# Antibody Fv design against a Bacillus DUF2624 protein

The binder covers a largely helical surface on the DUF2624 domain-containing protein of Bacillus sp. M6-12. The heavy chain lies mainly along the target's C-terminal helix, the light chain meets a helix in mid-sequence, and both reach toward the N-terminal region. All structures and binding effects here come from evaluating computer-modelled interfaces, not from measurement.

Target sequence: MPFCKETGLGSFPFPNFLLFQFTAKQLSHMLKKRRDRMKLYEMMINHKLNRIQAGELKEIARQYGISIEYSQAEKISKILNGKNINIFDKRQRDGVIKQVSIILGNETAAQIESIFLSLTNT

Starting design: VH: QVQLEQSGAEVKKPGSSVKVSCKASGPISPGLQISWVRQAPGQGLEWMGRIDVDTGFANYAQKFQGRVTFTADKSTATSYMELRSLKSEDTAVYYCARINLKFGIFSLDVWGLGTTVTVSS VL: DIVMTQSPLSLPVIPGEPASISCRSSQSLLDLFGENQLDWYLQKPGQSPQLLIYLASNRFSGVPDRFSGSGSGTDFTLTISRVEAEDVGVYYCLQTLSLASFTFGGGTKLEIK

Predicted starting complex, target first:
Amino acid sequence: MPFCKETGLGSFPFPNFLLFQFTAKQLSHMLKKRRDRMKLYEMMINHKLNRIQAGELKEIARQYGISIEYSQAEKISKILNGKNINIFDKRQRDGVIKQVSIILGNETAAQIESIFLSLTNT
Amino acid sequence: QVQLEQSGAEVKKPGSSVKVSCKASGPISPGLQISWVRQAPGQGLEWMGRIDVDTGFANYAQKFQGRVTFTADKSTATSYMELRSLKSEDTAVYYCARINLKFGIFSLDVWGLGTTVTVSS
Amino acid sequence: DIVMTQSPLSLPVIPGEPASISCRSSQSLLDLFGENQLDWYLQKPGQSPQLLIYLASNRFSGVPDRFSGSGSGTDFTLTISRVEAEDVGVYYCLQTLSLASFTFGGGTKLEIK
């Protein structure tokens, strides 16, 4: 038997706002496969970033142990809003991280990138 | 499966320091996050803080701020916890645990076996 | 600092009967995504802790169905529907609202009568 990594998740934790975007039947079909659950998670994140408000961004950063000022969060939200960025595409992500480093500094931008990689690769 | 391998038991004198290692092995993804947790004999679990192994960035529980330092070696996927100015009250088992961040959780899903540190004169 | 209070401190039970463990936080554990950032862990005698429940109510992989988590905001409960001998140990809740600051509850020792 191949050495398969166990994700450690017995069930898929599903953010409440995504439940309002899909019918129960659509959601059930999307949750049947691990790959489909990852695609749904990615869609959720990209959708949120595309519409993110500065106050939300500041609070999400705090949840991940990153303290930013509201004025910094405003600048970052303008980088993200309305751009249809796919943060899971490395080329697009590298562009965003570069702009974030100008606002927050290189060390904080590296922390953000490391957290993002932990969200998606485990 | 990811596994966390901790260094062996330590016996230390009051006033000295101890450095405990925690090496992750198995399928390691970028962005490894490690918590340090201790447990004195007959006592509960006490969160000491966390470190990002890739960047070395750490947060410390207020009780330990100024006395503990976390470091990391990204190339070996290893975290280190150094506790200074040891007292008898620091006698405990020291655990490392991986923080699983996937899907917005912050759960300690993989634990080391613990490292016993005994502080005695 | 978020204070986590568990009760009871010790819980003697008869095998086959239910058990219920309470955890209360000094502030709401509900995050911006509507998830309660609270975990439950079991430490069996002589072992490292193990994750049982994450996000208040989700069983971790391999955890038996007899374990369930409930509650929201500040009040949380771990329920074991029928206690088995292998369930003995100390149960801890953990608040995980911020990666910068986690807090364990004081623990609840489950014992067989």
């Amino acid at each position: 038997m191949p050495f398969c990594k166990e994700t450690g998740l017995g069930s898929f934790p599903f953010p409440n706002f995504l439940l309002f975007q899909f019918t129960a039947k659509q959601l059930s079909h999307m949750l049947k496969k691990r790959r489909d659950r990852m695609k749904l998670y990615e869609m959720m994140i990209n959708h949120k970033l595309n519409r993110i408000q500065a106050g939300e961004l500041k609070e999400i950063a705090r949840q991940y142990g990153i303290s930013i000022e509201y004025s910094q969060a405003e600048k970052i939200s303008k980088i993200l809003n309305g751009k249809n960025i796919n943060i899971f595409d490395k080329r697009q992500r590298d562009g965003v991280i570069k702009q974030v480093s100008i606002i927050l500094g290189n060390e904080t931008a590296a922390q953000i990138e490391s957290i993002f990689l932990s969200l998606t690769n485990t | 499966q990811v596994q966390l391998e901790q260094s062996g038991a330590e016996v230390k004198k009051p006033g000295s320091s101890v450095k405990v290692s925690c090496k992750a092995s198995g399928p390691i993804s970028p962005g490894l996050q490690i918590s340090w947790v201790r447990q004195a004999p007959g006592q509960g679990l006490e969160w000491m803080g966390r470190i990002d192994v890739d960047t070395g960035f750490a947060n410390y529980a207020q009780k330990f701020q100024g006395r503990v330092t976390f470091t990391a070696d990204k190339s070996t996927a290893t975290s280190y916890m150094e506790l200074r100015s040891l007292k008898s009250e620091d006698t405990a088992v020291y655990y490392c645990a991986r923080i699983n961040l996937k899907f917005g959780i912050f759960s300690l899903d993989v634990w080391g076996l613990g490292t016993t540190v005994t502080v005695s004169s | 600092d978020i204070v986590m209070t568990q009760s009871p401190l010790s819980l003697p039970v008869i095998p086959g009967e239910p058990a219920s463990i309470s955890c209360r936080s000094s502030q709401s554990l509900l995050d911006l995504f509507g998830e309660n950032q609270l975990d439950w862990y079991l430490q069996k005698p002589g072992q490292s802790p193990q994750l049982l429940i994450y996000l208040a109510s989700n069983r971790f992989s391999g955890v038996p169905d007899r374990f369930s988590g409930s509650g929201s905001g500040t009040d949380f409960t771990l329920t074991i529907s029928r206690v088995e001998a292998e369930d003995v140990g100390v149960y801890y809740c953990l608040q995980t609202l911020s990666l910068a600051s986690f807090t364990f509850g004081g623990g609840t020792k489950l014992e067989i009568k």

Numbering is sequential along each chain, rather than by an antibody scheme. Binder residues are marked heavy or light, and unmarked residues belong to the target. Each mutant is built on and compared with the working design, the best so far.

Mutant 1. Heavy Gln33Ile is predicted to impair binding severely. The CDR-H1 glutamine only grazes Ser114, Ile115 and Ser118, yet with isoleucine the complex cannot be modelled reliably. A branched, nonpolar side chain may fit poorly beside the serines or disturb the loop, but the contacts do not establish a cause.

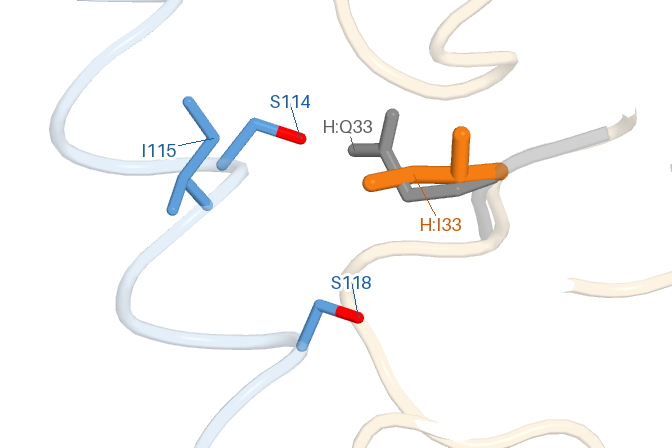
Heavy Gln33Ile, overlaid on the earlier pose near Ser114, Ile115 and Ser118, with the old side chain gray, the new one orange and target residues blue. Each close-up shows one of several predicted models, with close polar atoms joined by dashes; the description keeps to bonds found in a majority of the models.

Mutant 2. Heavy Asp52Glu + heavy Phe103Ile underperforms in silico. Glutamate keeps the CDR-H2 hydrogen bond to Ser114, while CDR-H3 isoleucine retains Tyr41 and trades Pro13 and Met38 for Pro15 and Phe17. As the binder shifts, heavy Leu101 gains Tyr64, but heavy Pro30 loses Leu117, and heavy Gly31 and heavy Leu101 lose Ser118. This looser hold on the C-terminal helix may explain the decline.

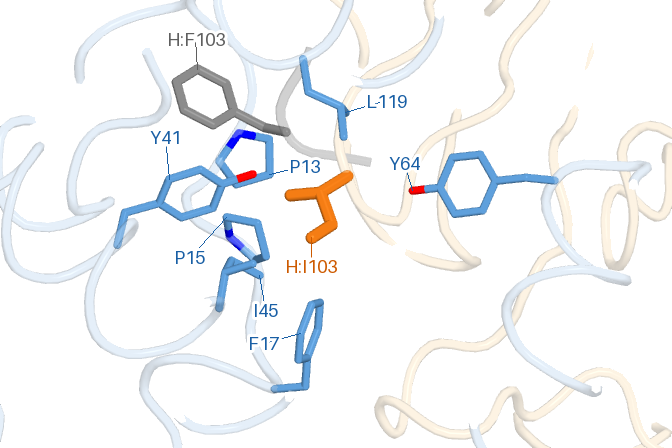
Heavy Phe103Ile with Pro13, Pro15, Phe17 and Tyr41.

Mutant 3. Heavy Phe57Gln + light Asp31Asn leaves predicted binding about the same. Despite a shift in pose, glutamine in CDR-H2 rests against Gln111 as phenylalanine does, suggesting that a ring is unnecessary there. In CDR-L1, the hydrogen bond to Gln63 fades to a faint contact.

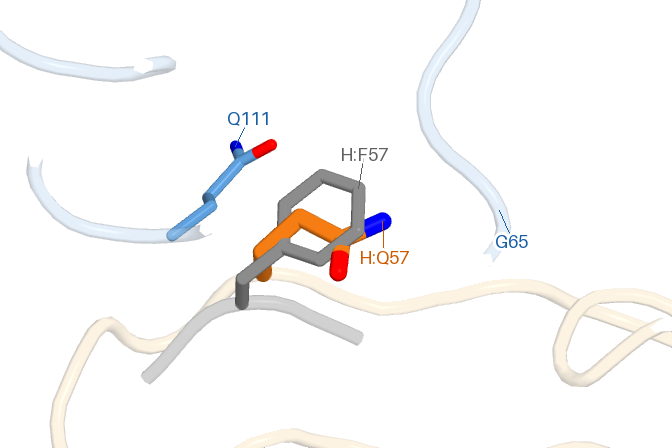
Heavy Phe57Gln beside Gly65 and Gln111.

Mutant 4. Light Phe60Trp is predicted to bind more tightly. The CDR-L2 phenylalanine scarcely reaches Gly10, whereas the larger indole lies against Gly8 and Leu9. The pose also adjusts, letting heavy Asp52 and heavy Thr55 hydrogen-bond to Gln111, so the benefit may be both local and distant. This becomes the working design.

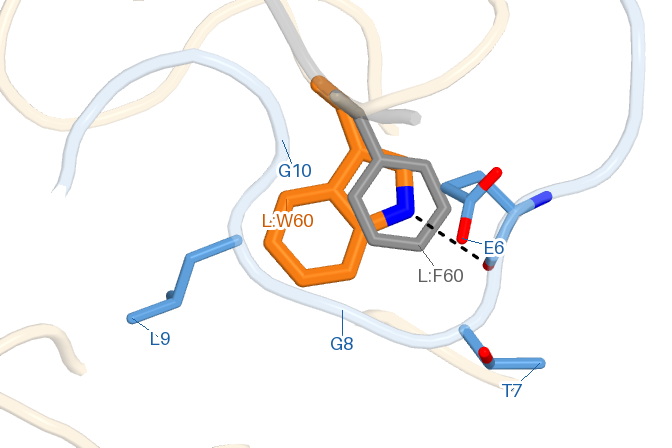
Light Phe60Trp alongside Gly8, Leu9 and Gly10.

Mutant 5. With heavy Gly31Asn + light Tyr54Phe, the modelled interface holds level. Asparagine preserves the backbone hydrogen bond to Ser118, adds one to Ser114, and packs along those serines and Leu117. Without its hydroxyl, the light framework residue loses its bond to the Leu9 backbone, along with its packing on Leu9 and Phe12. Heavy Pro30 also leaves Leu117 as the pose moves. Gains and losses may cancel, and neither substitution is kept.

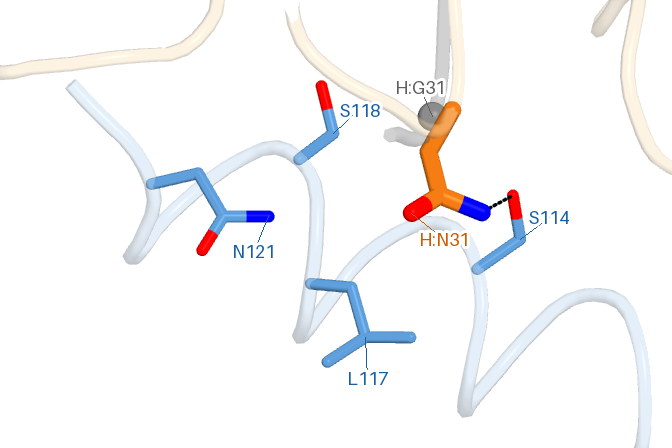
Heavy Gly31Asn near Ser114, Leu117 and Ser118, with the old binder overlaid on the new pose.

Mutant 6. Heavy Phe106Arg outperforms the working design in silico and replaces it. The CDR-H3 phenylalanine simply packs against Gln63 and Tyr64. Arginine still lies against Tyr64 and hydrogen-bonds to both, so a long side chain with a polar tip appears to suit this pair. In the altered pose, heavy Leu101 gains Tyr64 and Ile115, and light Leu32 gains Glu56, although the bonds from heavy Asp52 and heavy Thr55 to Gln111 disappear.

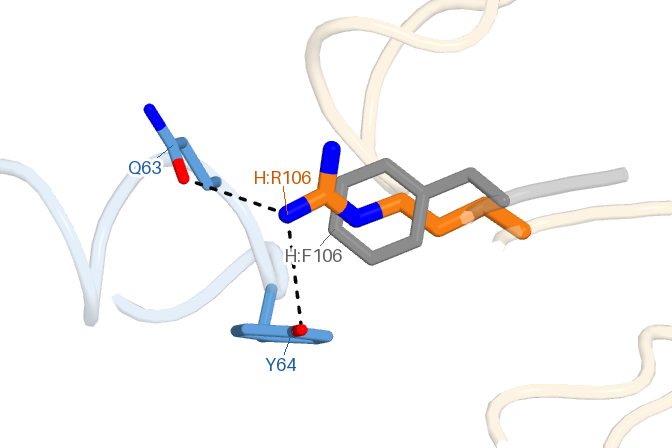
Heavy Phe106Arg with Gln63 and Tyr64.

Mutant 7. Light Ser98Thr makes little difference to predicted binding. Either hydroxyl-bearing residue in CDR-L3 bonds to the Arg62 backbone, which probably explains the tolerance. Threonine adds packing on Gln63, and light Trp60 and light Ser61 pick up Leu9 and Gly8 respectively, without a clear benefit.

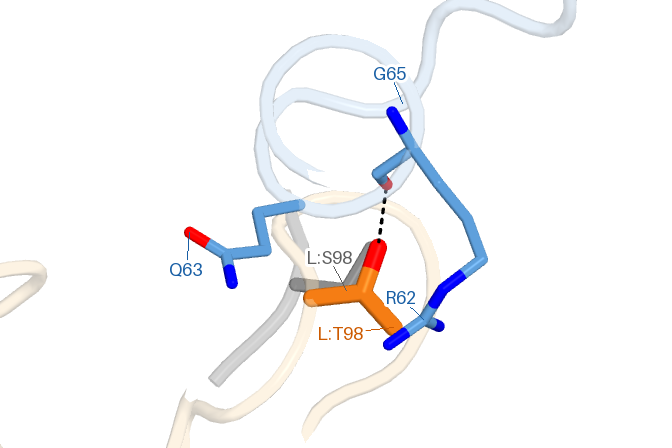
Light Ser98Thr next to Arg62, Gln63 and Gly65.

Mutant 8. Heavy Gly104Glu + light Leu97Gln performs on a par with the working design in silico. The CDR-H3 glycine skims Tyr41, Tyr64 and Leu119, while glutamate rests on Pro15 with no evident partner for its charge. In CDR-L3, glutamine stays as marginal to Arg62 and Gln63 as leucine.

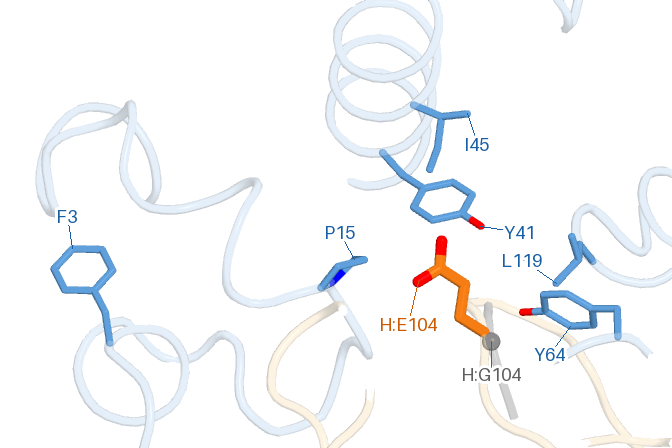
Heavy Gly104Glu among Pro15, Tyr41, Tyr64 and Leu119.

Mutant 9. Predicted binding is essentially unchanged by heavy Ser29Gln. The CDR-H1 serine touches Asn121, whereas the longer glutamine packs on Thr122 and bonds to its backbone. Light Tyr54 also gains a bond to the Ser11 backbone. Chain ends are often mobile, which may limit the value of reaching Thr122.

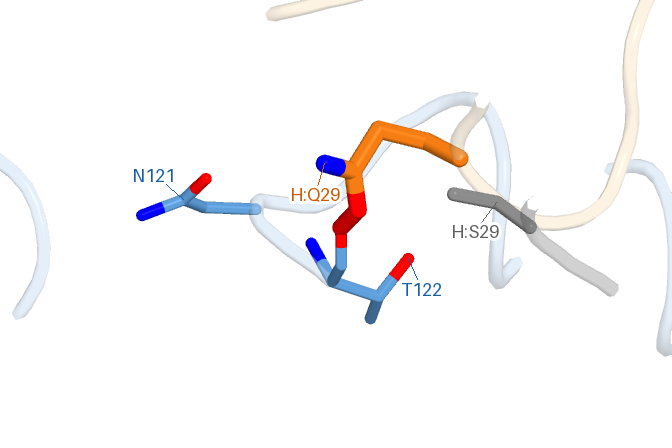
Heavy Ser29Gln by Asn121 and Thr122.

Mutant 10. The modelled interface deteriorates with heavy Asn59Val + light Asn58Thr. In CDR-H2, a faint contact with Gly65 vanishes, and in CDR-L2, packing on Pro2 gives way to a brush with Asn16. The binder moves, separating heavy Leu101 from Tyr64 and Ile115, and light Phe33 from Ile60. These hydrophobic losses plausibly matter, though either substitution could cause them.

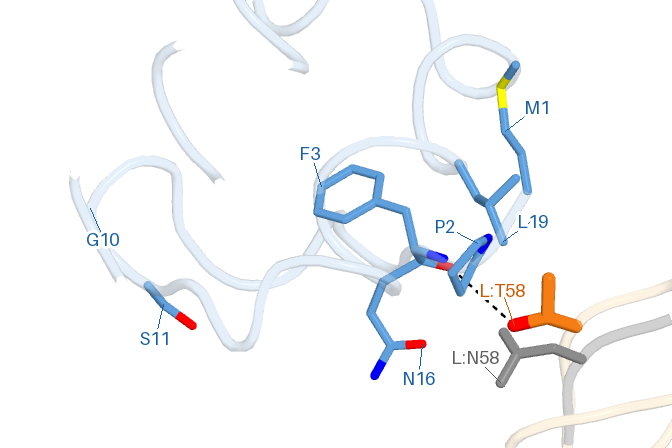
Light Asn58Thr with Pro2, Asn16 and neighbouring target residues.

Mutant 11. Heavy Phe103Asn + light Asp31Thr is predicted to bind about as well as the working design. Asparagine gives up the ring's packing on Phe3, Thr7, Met38 and Tyr41 but keeps the backbone-to-backbone hydrogen bond with Leu119. Light position 31 remains only loosely in touch with Gln63. The ring therefore seems to contribute less than its contacts suggest.

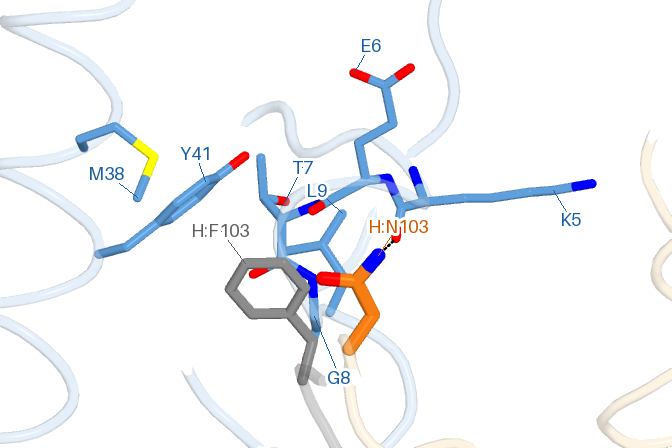
Heavy Phe103Asn near Thr7, Met38 and Tyr41.

Mutant 12. Heavy Asp52Glu + heavy Leu101Phe is predicted to bind far more weakly. Glutamate lies against Gln111 and Ser114 but loses the hydrogen bond to the serine. Phenylalanine retains Tyr64, Ser118 and Leu119 but loses Ile115, and the shifted pose brings heavy Phe57 onto Gly65. Both larger side chains may fit the C-terminal helix poorly. Heavy Asp52Glu also features in mutant 2, but its effect is never isolated.

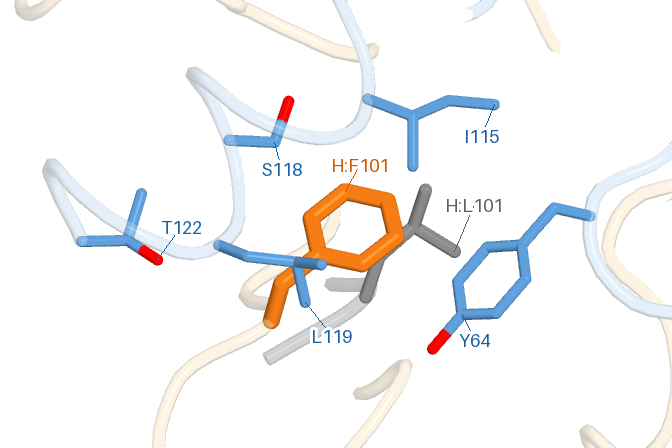
Heavy Leu101Phe among Tyr64, Ile115, Ser118 and Leu119.

Mutant 13. Light Glu35Leu is neutral in silico. The CDR-L1 glutamate hardly meets Met1, and leucine finds no lasting partner, consistent with a peripheral position. Elsewhere, heavy Asn59 gains a hydrogen bond to the Gly65 backbone.

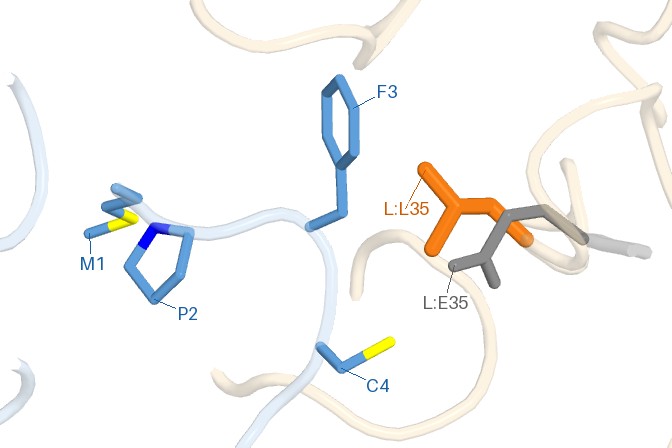
Light Glu35Leu beside the target's Met1 to Cys4.

Mutant 14. Heavy Phe103Trp neither improves nor impairs predicted binding appreciably. The indole keeps Met38 and Tyr41 and exchanges Phe3 and Thr7 for Phe12 and Pro15, while the backbone bond to Leu119 is lost. New packing may offset that loss, but extra aromatic bulk brings no net gain.

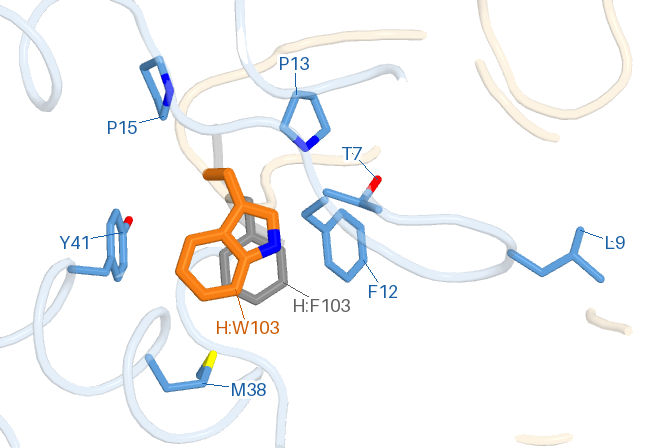
Heavy Phe103Trp with Phe12, Pro15, Met38 and Tyr41.

Mutant 15. Heavy Phe103Gly + light Leu97His is predicted to improve binding. Glycine sheds the ring's packing yet keeps the backbone bond to Leu119. Where leucine only skims Arg62 and Gln63, histidine hydrogen-bonds to the former and packs against the latter. With the change in pose, light Phe33 gains Ile45 and heavy Leu101 loses Tyr64. The new polar contact, the freed space or both could be responsible, and the pair is carried forward.

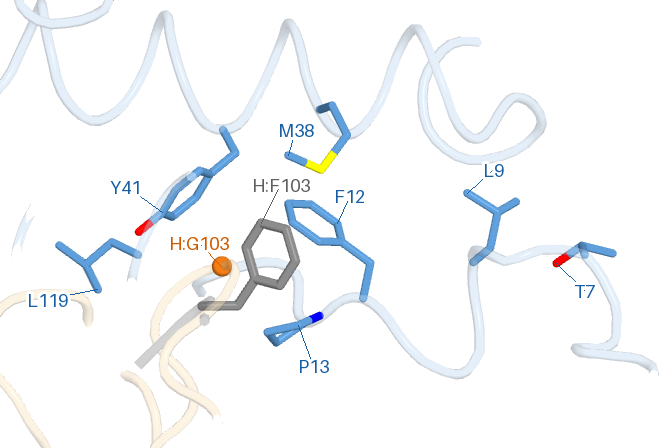
Heavy Phe103Gly near Met38, Tyr41 and Leu119.

Mutant 15 is the best design overall, combining heavy Phe103Gly + heavy Phe106Arg + light Phe60Trp + light Leu97His. It far outperforms the starting design in silico, and its interface is modelled with confidence.

Final design: VH: QVQLEQSGAEVKKPGSSVKVSCKASGPISPGLQISWVRQAPGQGLEWMGRIDVDTGFANYAQKFQGRVTFTADKSTATSYMELRSLKSEDTAVYYCARINLKGGIRSLDVWGLGTTVTVSS VL: DIVMTQSPLSLPVIPGEPASISCRSSQSLLDLFGENQLDWYLQKPGQSPQLLIYLASNRWSGVPDRFSGSGSGTDFTLTISRVEAEDVGVYYCLQTHSLASFTFGGGTKLEIK

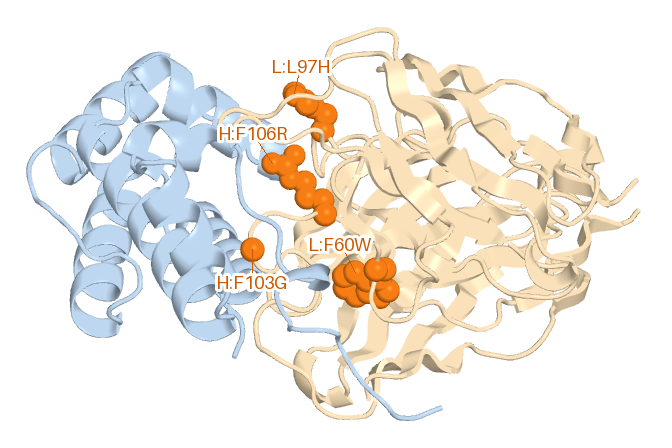
The final complex, with the target pale blue, the binder pale orange and side chains that differ from the start as orange spheres.

The predictions favor a binder that holds two helical patches. Around Arg62, Gln63 and Tyr64, they favor hydrogen bonding combined with packing: arginine at heavy 106, serine or threonine at light 98, and possibly histidine at light 97. Light Leu99 adds a backbone bond to Gln63 and packing on Tyr64, while light Leu32 and light Phe33 provide hydrophobic cover for Ile60.

Along the C-terminal helix, the models favor retaining heavy Gln33, heavy Asp52 bonded to Ser114, and heavy Leu101 against Ile115, Ser118 and Leu119. Heavy Pro30 and heavy Gly31 complete this patch at Leu117 and Ser118. Heavy 103 needs no large side chain, and as glycine it still bonds to Leu119. Tryptophan is favored at light 60, although it is not among the final model's steady contacts.

The predictions argue against isoleucine at heavy 33, heavy Asp52Glu paired with either heavy Phe103Ile or heavy Leu101Phe, and heavy Asn59Val + light Asn58Thr. Added contacts at the margins bring little expected benefit unless the fit improves, and changes that pull the binder off either helical patch are best avoided.